The target was ribosomal RNA large subunit methyltransferase H 2 from Caldanaerobacter subterraneus subsp. tengcongensis.

Target sequence: MKIQIIAVGTIKENYIKDGIKFYLDKLKKIYDIEIVEIKEEEDPGTPASREKVLETEGERILYKIDRESFVIALAIEGKEVSTEEFASLVKKAFGMGYKKVVFVIGGSLGIWGKVKERADVNISFSKMTFPHQLTRLLLLEQIYYALL

Starting minibinder sequence: QSYEDLSPSERELFDAERKYRRNKEATEVLRRKFPGSRAFRLTKEELPELEERLRRLRRRAARQ

In silico complex, binder last:
């Protein structure tokens, strides 16, 4: 079983980097886990151009997803989950016999619709806009708690 | 006035205001939904530094 986190953009804040490293180091002792960073496109400011950004980022995301992966997208439109609900989802996914469980975090503009359609489950940690860099840290923490 | 029209010092202030607001909003979400999380503690601990930087930049702007 492999865990893959596909995340758009880089982490710029040191305190977020440190938090991510902390949980990644703990998880790597037990699990085959990786973070795949997707290049984040600049927001050109118009709705049509933003959709092209989402499409470009989304195609890159889809290219990284193996056919036989269980995919969990972190989308604001997804079902809002508590720590306990997230843990149950992760444990269920690990028990289903997939080669990979893939978590997808979009960039500042969100996630392309076709990526959400590919996902087996769409969830959200909060219905309010949440910085995607902090989402990556929170995701790793929640995975760690789920798999203890 | 667009971001591109701002001077370097004005951009620095604008960026600091946005960063403080975003961190403050994120801290409040984490406080409500994930109060025991390291994510909450770390974002909360960052707020005083961001606020002090913002105060300093506002004082600078007021002298110009």
């Amino acid at each position: 079983m492999k865990i893959q986190i596909i995340a758009v953009g880089t982490i710029k804040e040191n305190y977020i980097k440190d938090g991510i490293k902390f949980y990644l180091d703990k998880l790597k002792k037990i699990y085959d886990i990786e973070i795949v960073e997707i290049k984040e496109e600049e927001d050109p400011g118009t709705p049509a151009s933003r959709e092209k950004v989402l499409e470009t980022e989304g195609e890159r995301i889809l290219y990284k997803i193996d056919r036989e992966s269980f995919v969990i997208a972190l989308a604001i439109e997804g079902k809002e989950v508590s720590t306990e609900e997230f843990a149950s989802l992760v444990k269920k996914a690990f028990g289903m016999g997939y080669k990979k469980v893939v978590f997808v975090i979009g960039g500042s503009l969100g996630i392309w619709g076709k990526v959400k359609e590919r996902a087996d489950v769409n969830i959200s940690f909060s219905k309010m806009t949440f910085p995607h860099q902090l989402t990556r840290l929170l995701l790793l923490e929640q995975i760690y708690y789920a798999l203890l | 006035q667009s971001y591109e029209d701002l001077s370097p010092s004005e951009r620095e202030l604008f960026d600091a205001e946005r960063k403080y607001r975003r961190n403050k909003e994120a801290t409040e979400v984490l406080r409500r939904k994930f109060p025991g999380s390291r994510a909450f503690r770390l974002t909360k601990e960052e707020l005083p530094e961001l606020e002090e930087r913002l105060r300093r930049l506002r004082r600078r702007a007021a002298r110009q």

Binding was never measured, and all structures and outcomes below are computed predictions.

## Design 1: S37A, A39T

If tested, S37A with A39T should come out ahead of the starting design. On binder helix 2, T39 kept alanine's contacts with target L137 and L138 and its backbone hydrogen bond to target E141, while adding a side-chain hydrogen bond to that glutamate. Loop residue 37 only grazed E141 before and after, and binder K19 settled against target E13. The threonine hydroxyl was a plausible source of the gain, though neither substitution was isolated here. This design became the incumbent.

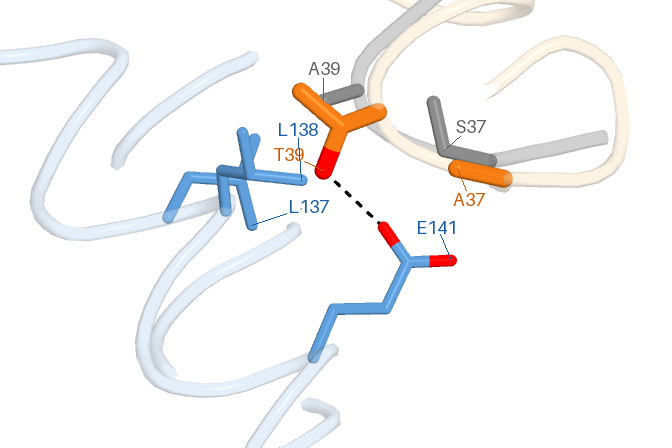
A39T and S37A near target L137, L138 and E141, with old side chains gray, new ones orange and target residues blue. Dashes in these pictures mark polar contacts in a single prediction; some don't hold up in repeat predictions, and the text doesn't count them.

## Design 2: A26L, F34Y

Benchmarked against the incumbent, A26L with F34Y ranked far lower for predicted binding. A26, on binder helix 1, had rested against target F130 and P131, and loop residue F34 against target F125, L138 and Q142. The variant could not be placed reliably. Added bulk or a poorly accommodated tyrosine hydroxyl may have been responsible, and both substitutions were dropped.

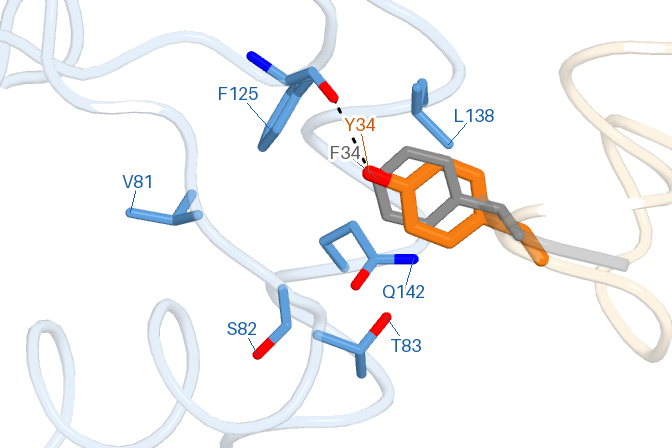
F34Y among target T83, F125, L138 and Q142.

## Design 3: R38Y, L42E

R38Y with L42E appeared to impair modelled binding severely. On binder helix 2, R38 had lain against target F22 and Y23, hydrogen-bonding to the latter, while L42 had covered target Y15. No dependable binding mode emerged, and the incumbent stayed. A carboxylate may have suited this aromatic surface poorly, though the rigid tyrosine could also have contributed.

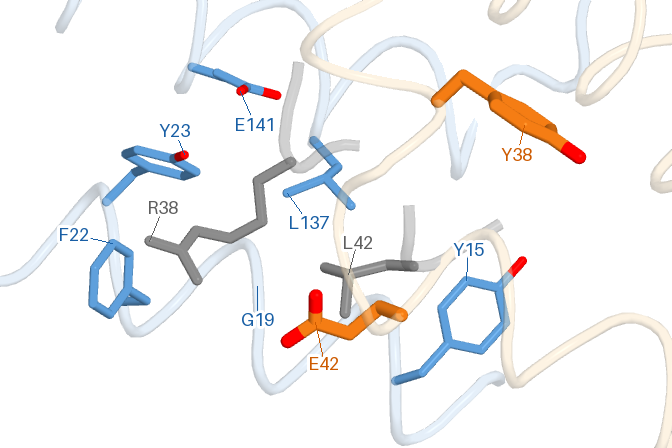
R38Y and L42E, overlaid on the earlier pose, near target Y15, F22 and Y23.

## Design 4: K19V

If tested, K19V should fall far behind the incumbent. Lysine had reached from binder helix 1 to form a salt bridge with target E13, and with valine the binder's placement became uncertain. This suggested a need for a polar partner to E13, which a short hydrocarbon side chain cannot supply. K19 was retained.

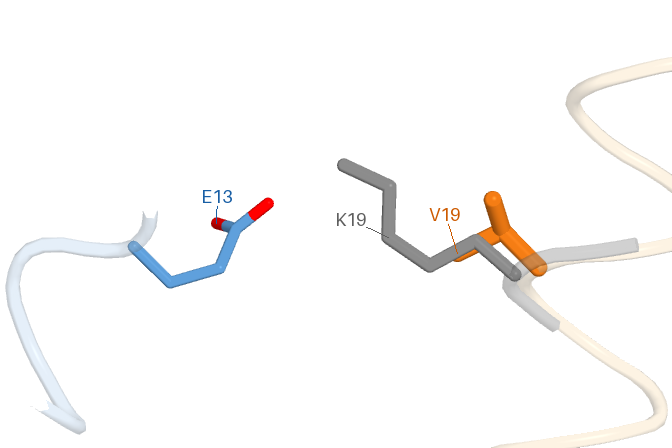
K19V beside target E13.

## Design 5: F34I

Compared with the incumbent, F34I ranked far lower for predicted binding. The binder's phenylalanine had nestled among target F125, L138 and Q142, whereas isoleucine gave no trustworthy complex and was discarded. Hydrophobicity alone seemed insufficient, and the reach and flat shape of the ring probably mattered.

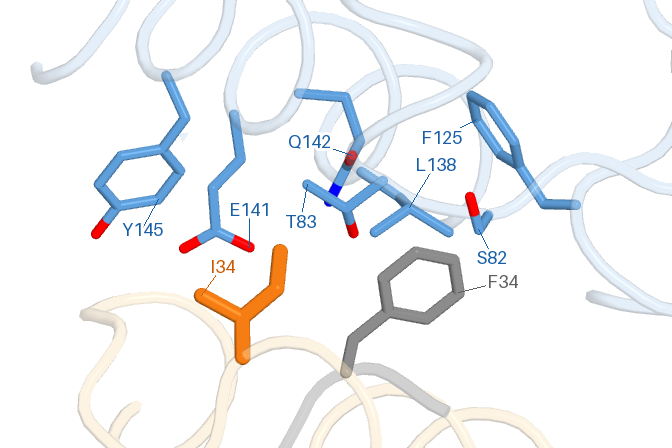
F34I among target F125, L138, Q142 and Y145.

## Design 6: K33M, A37E

K33M with A37E appeared to weaken computed binding greatly. K33, on binder helix 1, had formed a salt bridge with target E80, and A37 had sat at the edge of target E141. The new contacts could not be established. Removing a positive charge near one glutamate and adding a negative charge near another could each have hurt, and neither substitution was kept.

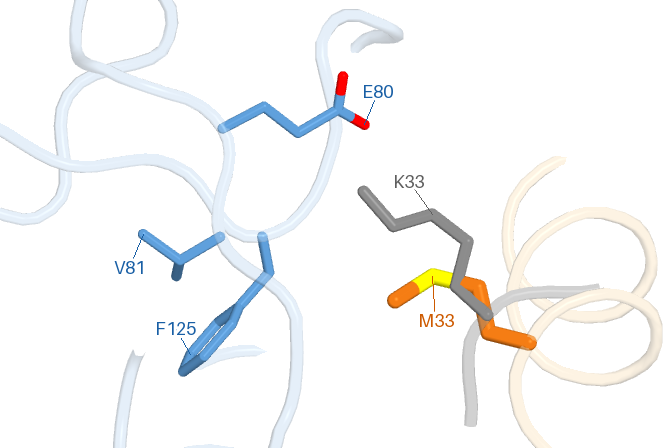
K33M, overlaid on the earlier pose, near target E80, V81 and F125.

## Design 7: R38E, T43E

If tested, R38E with T43E should trail the incumbent by a wide margin. Binder R38 had leaned on target F22 and Y23, and T43, further along helix 2, had lightly brushed target Y15 and L134. The variant had no reliable placement and was set aside. Its carboxylates may have been unwelcome on a largely hydrophobic surface that also carried target E141.

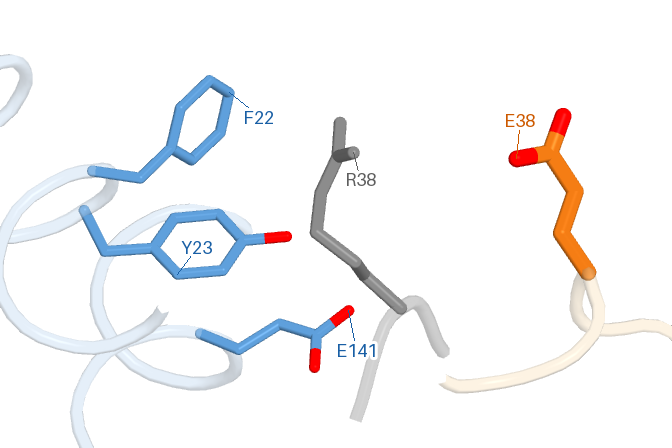
R38E, overlaid on the earlier pose, near target F22, Y23 and E141.

## Design 8: A26L, R38K

Set against the incumbent, A26L with R38K ranked lower for predicted binding. Binder L26 reached target M128 and L134 as well as F130 and P131. K38 stayed against target F22 and Y23 but lost the hydrogen bond to Y23. Among other shifts, binder R22 gained a hydrogen bond to the target T129 backbone, while binder N23 lost one to target Y15. The added contacts apparently did not offset the losses, and the incumbent stood.

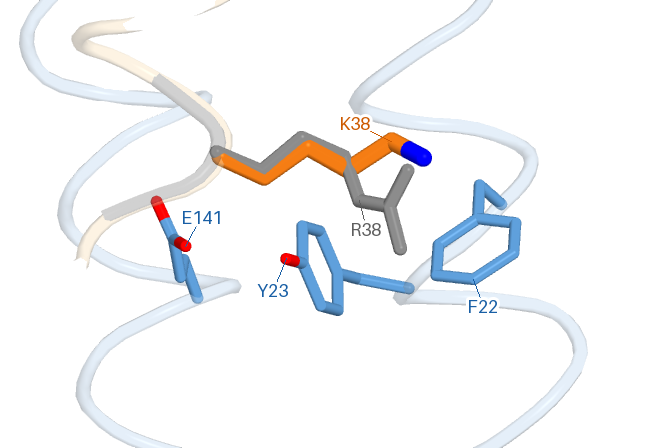
R38K beside target F22, Y23 and E141.

## Design 9: K19H, R22L

K19H with R22L appeared to improve predicted binding. Binder H19 remained against target E13, with a hydrogen bond replacing the salt bridge. Residue 22, a turn along helix 1, only skimmed target P131 as either arginine or leucine. The contacts did not show which substitution helped, and both entered the incumbent.

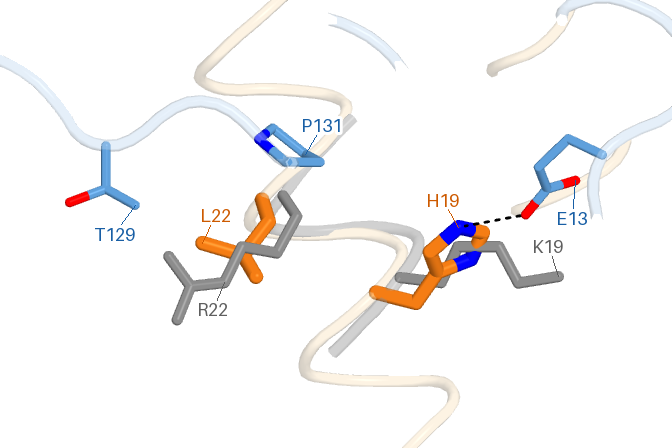
K19H and R22L near target E13, T129 and P131.

## Design 10: E4G

If tested, E4G should come out behind the incumbent. This binder loop position made no persistent target contact with either residue, so the contacts did not explain the loss. Glycine may have made the loop too flexible. E4 was retained.

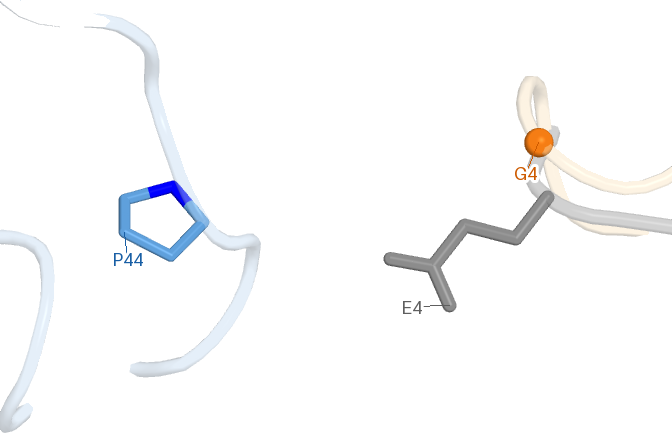
E4G with target P44.

## Design 11: E4M, H19K

Benchmarked against the incumbent, E4M with H19K ranked about equally for predicted binding. Binder M4, like E4, had no lasting target contact, and K19 restored the salt bridge to target E13 in place of histidine's hydrogen bond. Either partner for E13 seemed acceptable, unless the substitutions offset each other. The incumbent was unchanged.

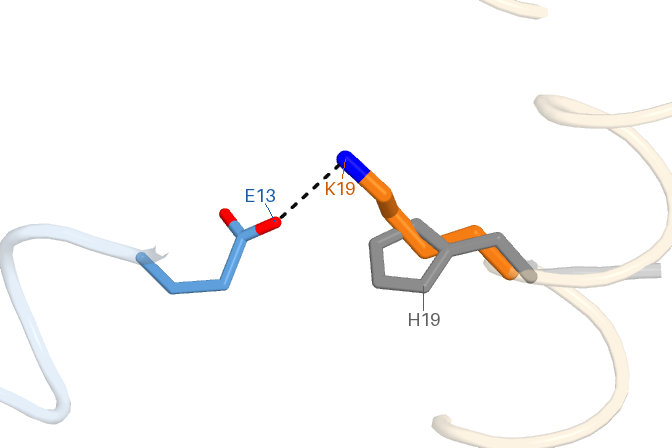
H19K beside target E13.

## Design 12: K33T, L42M

K33T with L42M appeared to impair modelled binding sharply. Binder T33 lost the salt bridge to target E80 and only grazed target F125. M42 kept leucine's contact with target Y15 and extended to G19 and L137, while binder F34 gained contact with target T83. The missing salt bridge was the likelier cause, although it was not isolated. Both substitutions were dropped.

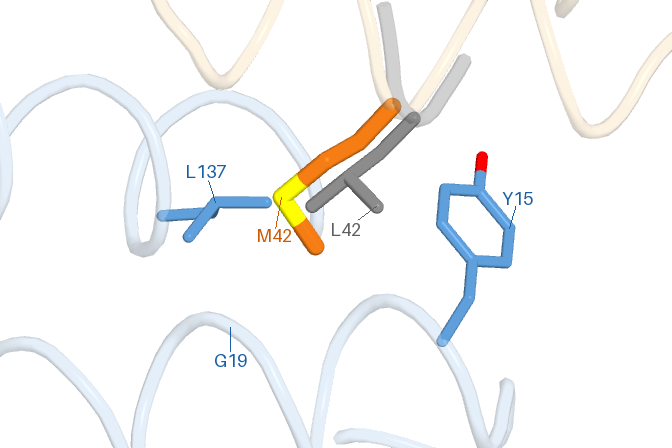
L42M near target Y15, G19 and L137.

## Design 13: N23T, L50I

If tested, N23T with L50I should finish ahead of the incumbent. On binder helix 1, N23 had brushed target Y15 and L134, and T23 brushed only Y15. Residue 50, on helix 2, had no consistent target contact in either form. Binder L42 lost contact with Y15, and binder E46 no longer sat close to the like-charged target E13. Reduced repulsion might have helped, but the substituted residues' own contacts offered no explanation. Both were carried forward.

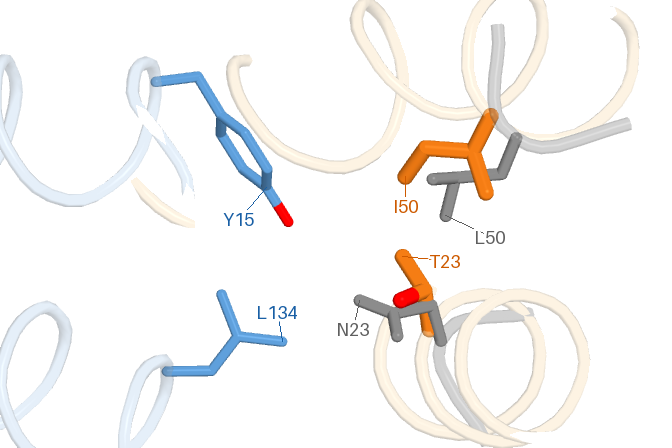
N23T and L50I with target Y15 and L134.

## Design 14: T39A, E46Q

Relative to the incumbent, T39A with E46Q ranked far lower for predicted binding. Binder A39 kept its contact with target L137 and its backbone hydrogen bond to E141, but lost the L138 contact and the side-chain bond to E141. On helix 2, Q46 lay against target Y15 as E46 had. Together with design 1, this pointed to the threonine, without excluding an effect of glutamine. The incumbent stayed.

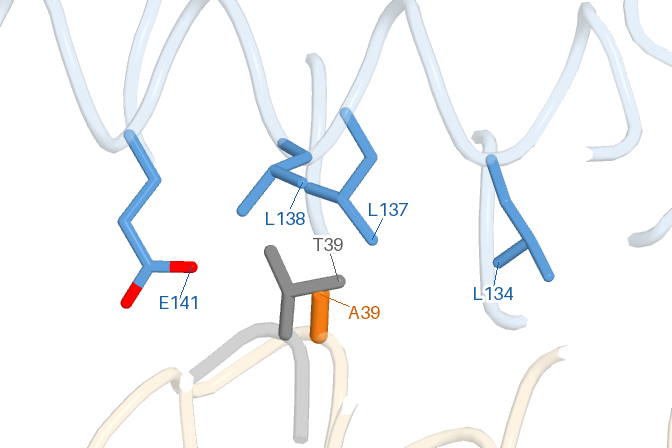
T39A near target L134, L137, L138 and E141.

## Design 15: L30M

L30M appeared to weaken computed binding greatly. From binder helix 1, leucine had spanned target F130 and L138, whereas methionine met only F130. Binder K33 also lost its close fit against target E80 and its hydrogen bond to the target F125 backbone. Leucine's branched shape probably filled this site and helped seat its neighbor, and L30 was retained.

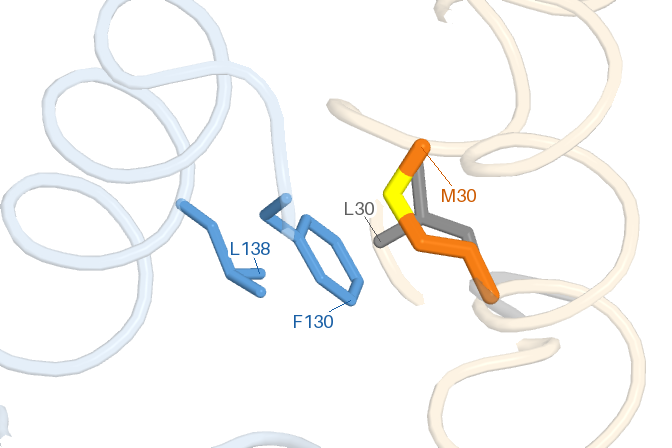
L30M beside target F130 and L138.

## Design 16: R38L

If tested, R38L should come out roughly level with the incumbent. Leucine preserved the binder's contacts with target F22 and Y23 and the backbone hydrogen bond to target E141. Arginine therefore seemed to contribute more through its nonpolar surface than through its charge. R38 remained in the incumbent.

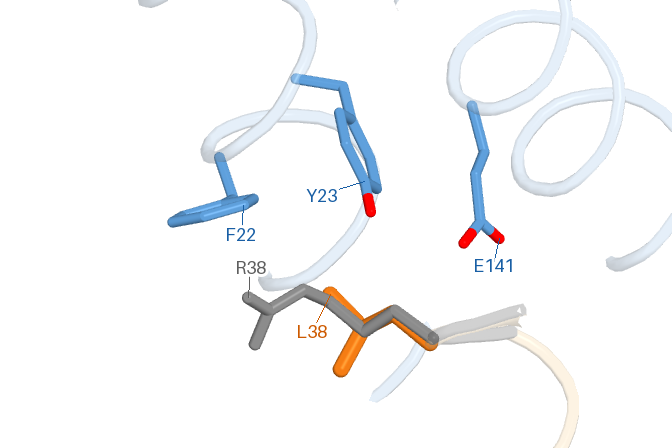
R38L beside target F22, Y23 and E141.

## Design 17: E46N

Benchmarked against the incumbent, E46N ranked higher for predicted binding. Both side chains rested on target Y15, but binder L22, L42 and T43 now fitted against target P131, Y15 and L134, respectively. Binder K33 sat less snugly against target E80 while keeping the salt bridge. The shorter, neutral side chain may have let the helices settle better, and this design became the incumbent.

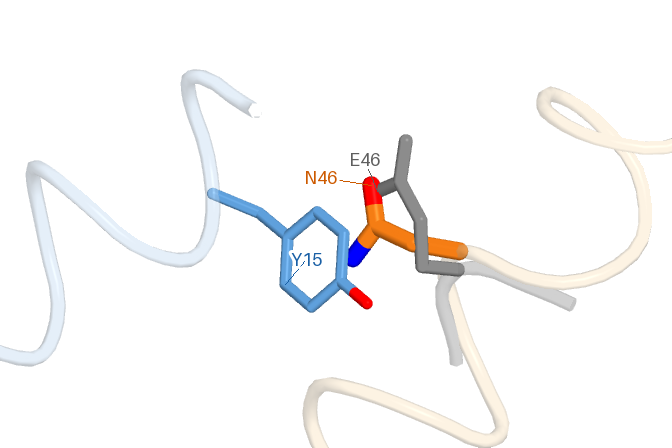
E46N beside target Y15.

## Design 18: K33R, L42P

K33R with L42P appeared to impair predicted binding severely. Binder K33 had engaged target E80 and the F125 backbone, and L42 had covered target Y15, but the variant yielded no dependable complex. Proline probably disrupted helix 2, although arginine's bulkier head might also have fitted poorly. Neither was kept.

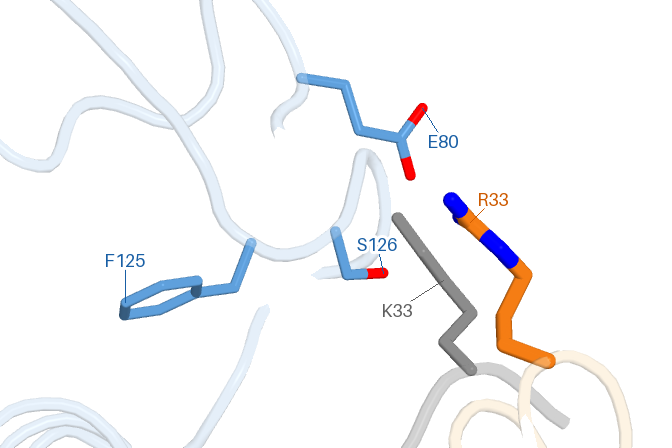
K33R, overlaid on the earlier pose, near target E80, F125 and S126.

## Design 19: E25I, L42Q

If tested, E25I with L42Q should fall behind the incumbent. E25, on binder helix 1, had rested against target M128, and L42 against target Y15; both replacements made only glancing contact. Binder A26 took over from L22 at target P131, and binder R53 lost a salt bridge to target E13. A looser fit along both helices plausibly explained the decline, and the incumbent stood.

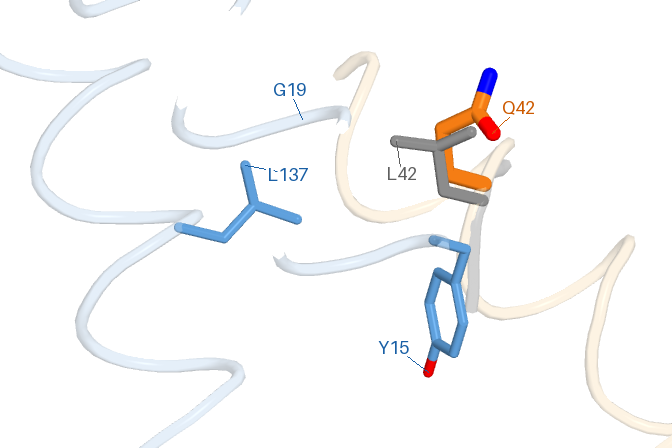
L42Q near target Y15, G19 and L137.

## Final design

Design 17 was the best overall and ranked far above the start for predicted binding. It carried K19H, R22L, N23T, S37A, A39T, E46N and L50I. Its interface was modelled with confidence, and also placed binder E4 against target P44 and binder I50 against target Y15.

Final sequence: QSYEDLSPSERELFDAERHYRLTKEATEVLRRKFPGARTFRLTKENLPEIEERLRRLRRRAARQ

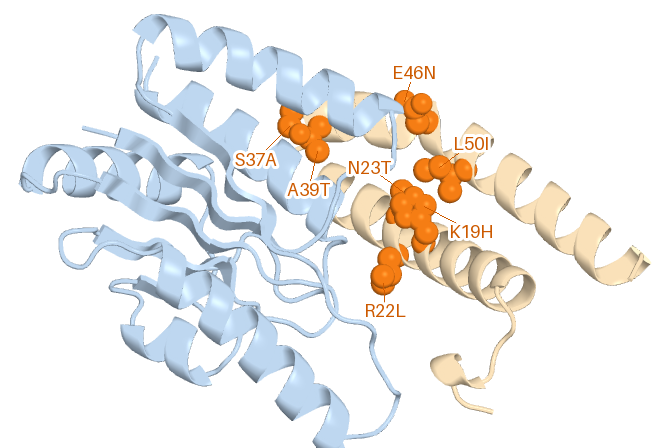
The final complex, with the target pale blue, the binder pale orange and side chains that differ from the start as orange spheres.

## What the predictions favored

The predictions favored a closely fitted hydrophobic center, with binder L30 spanning target F130 and L138, and binder F34 among target F125, L138 and Q142. Even the conservative substitutions L30M and F34I were very costly. Binder position 38 accepted either arginine or leucine against target F22 and Y23. Near target Y15, short, neutral asparagine was preferred to glutamate at binder position 46, and every design replacing L42 fared worse, though always with a second substitution.

Around that center, the favored designs gave the target's glutamates polar partners: histidine or lysine at binder position 19 for E13, lysine at 33 for E80, and threonine at 39 for E141. The evidence for the last two came from paired substitutions. The predictions argued against valine at binder position 19 and glycine at 4 and, less directly, against leucine at 26, proline within helix 2, and acidic side chains at 37, 38, 42 or 43.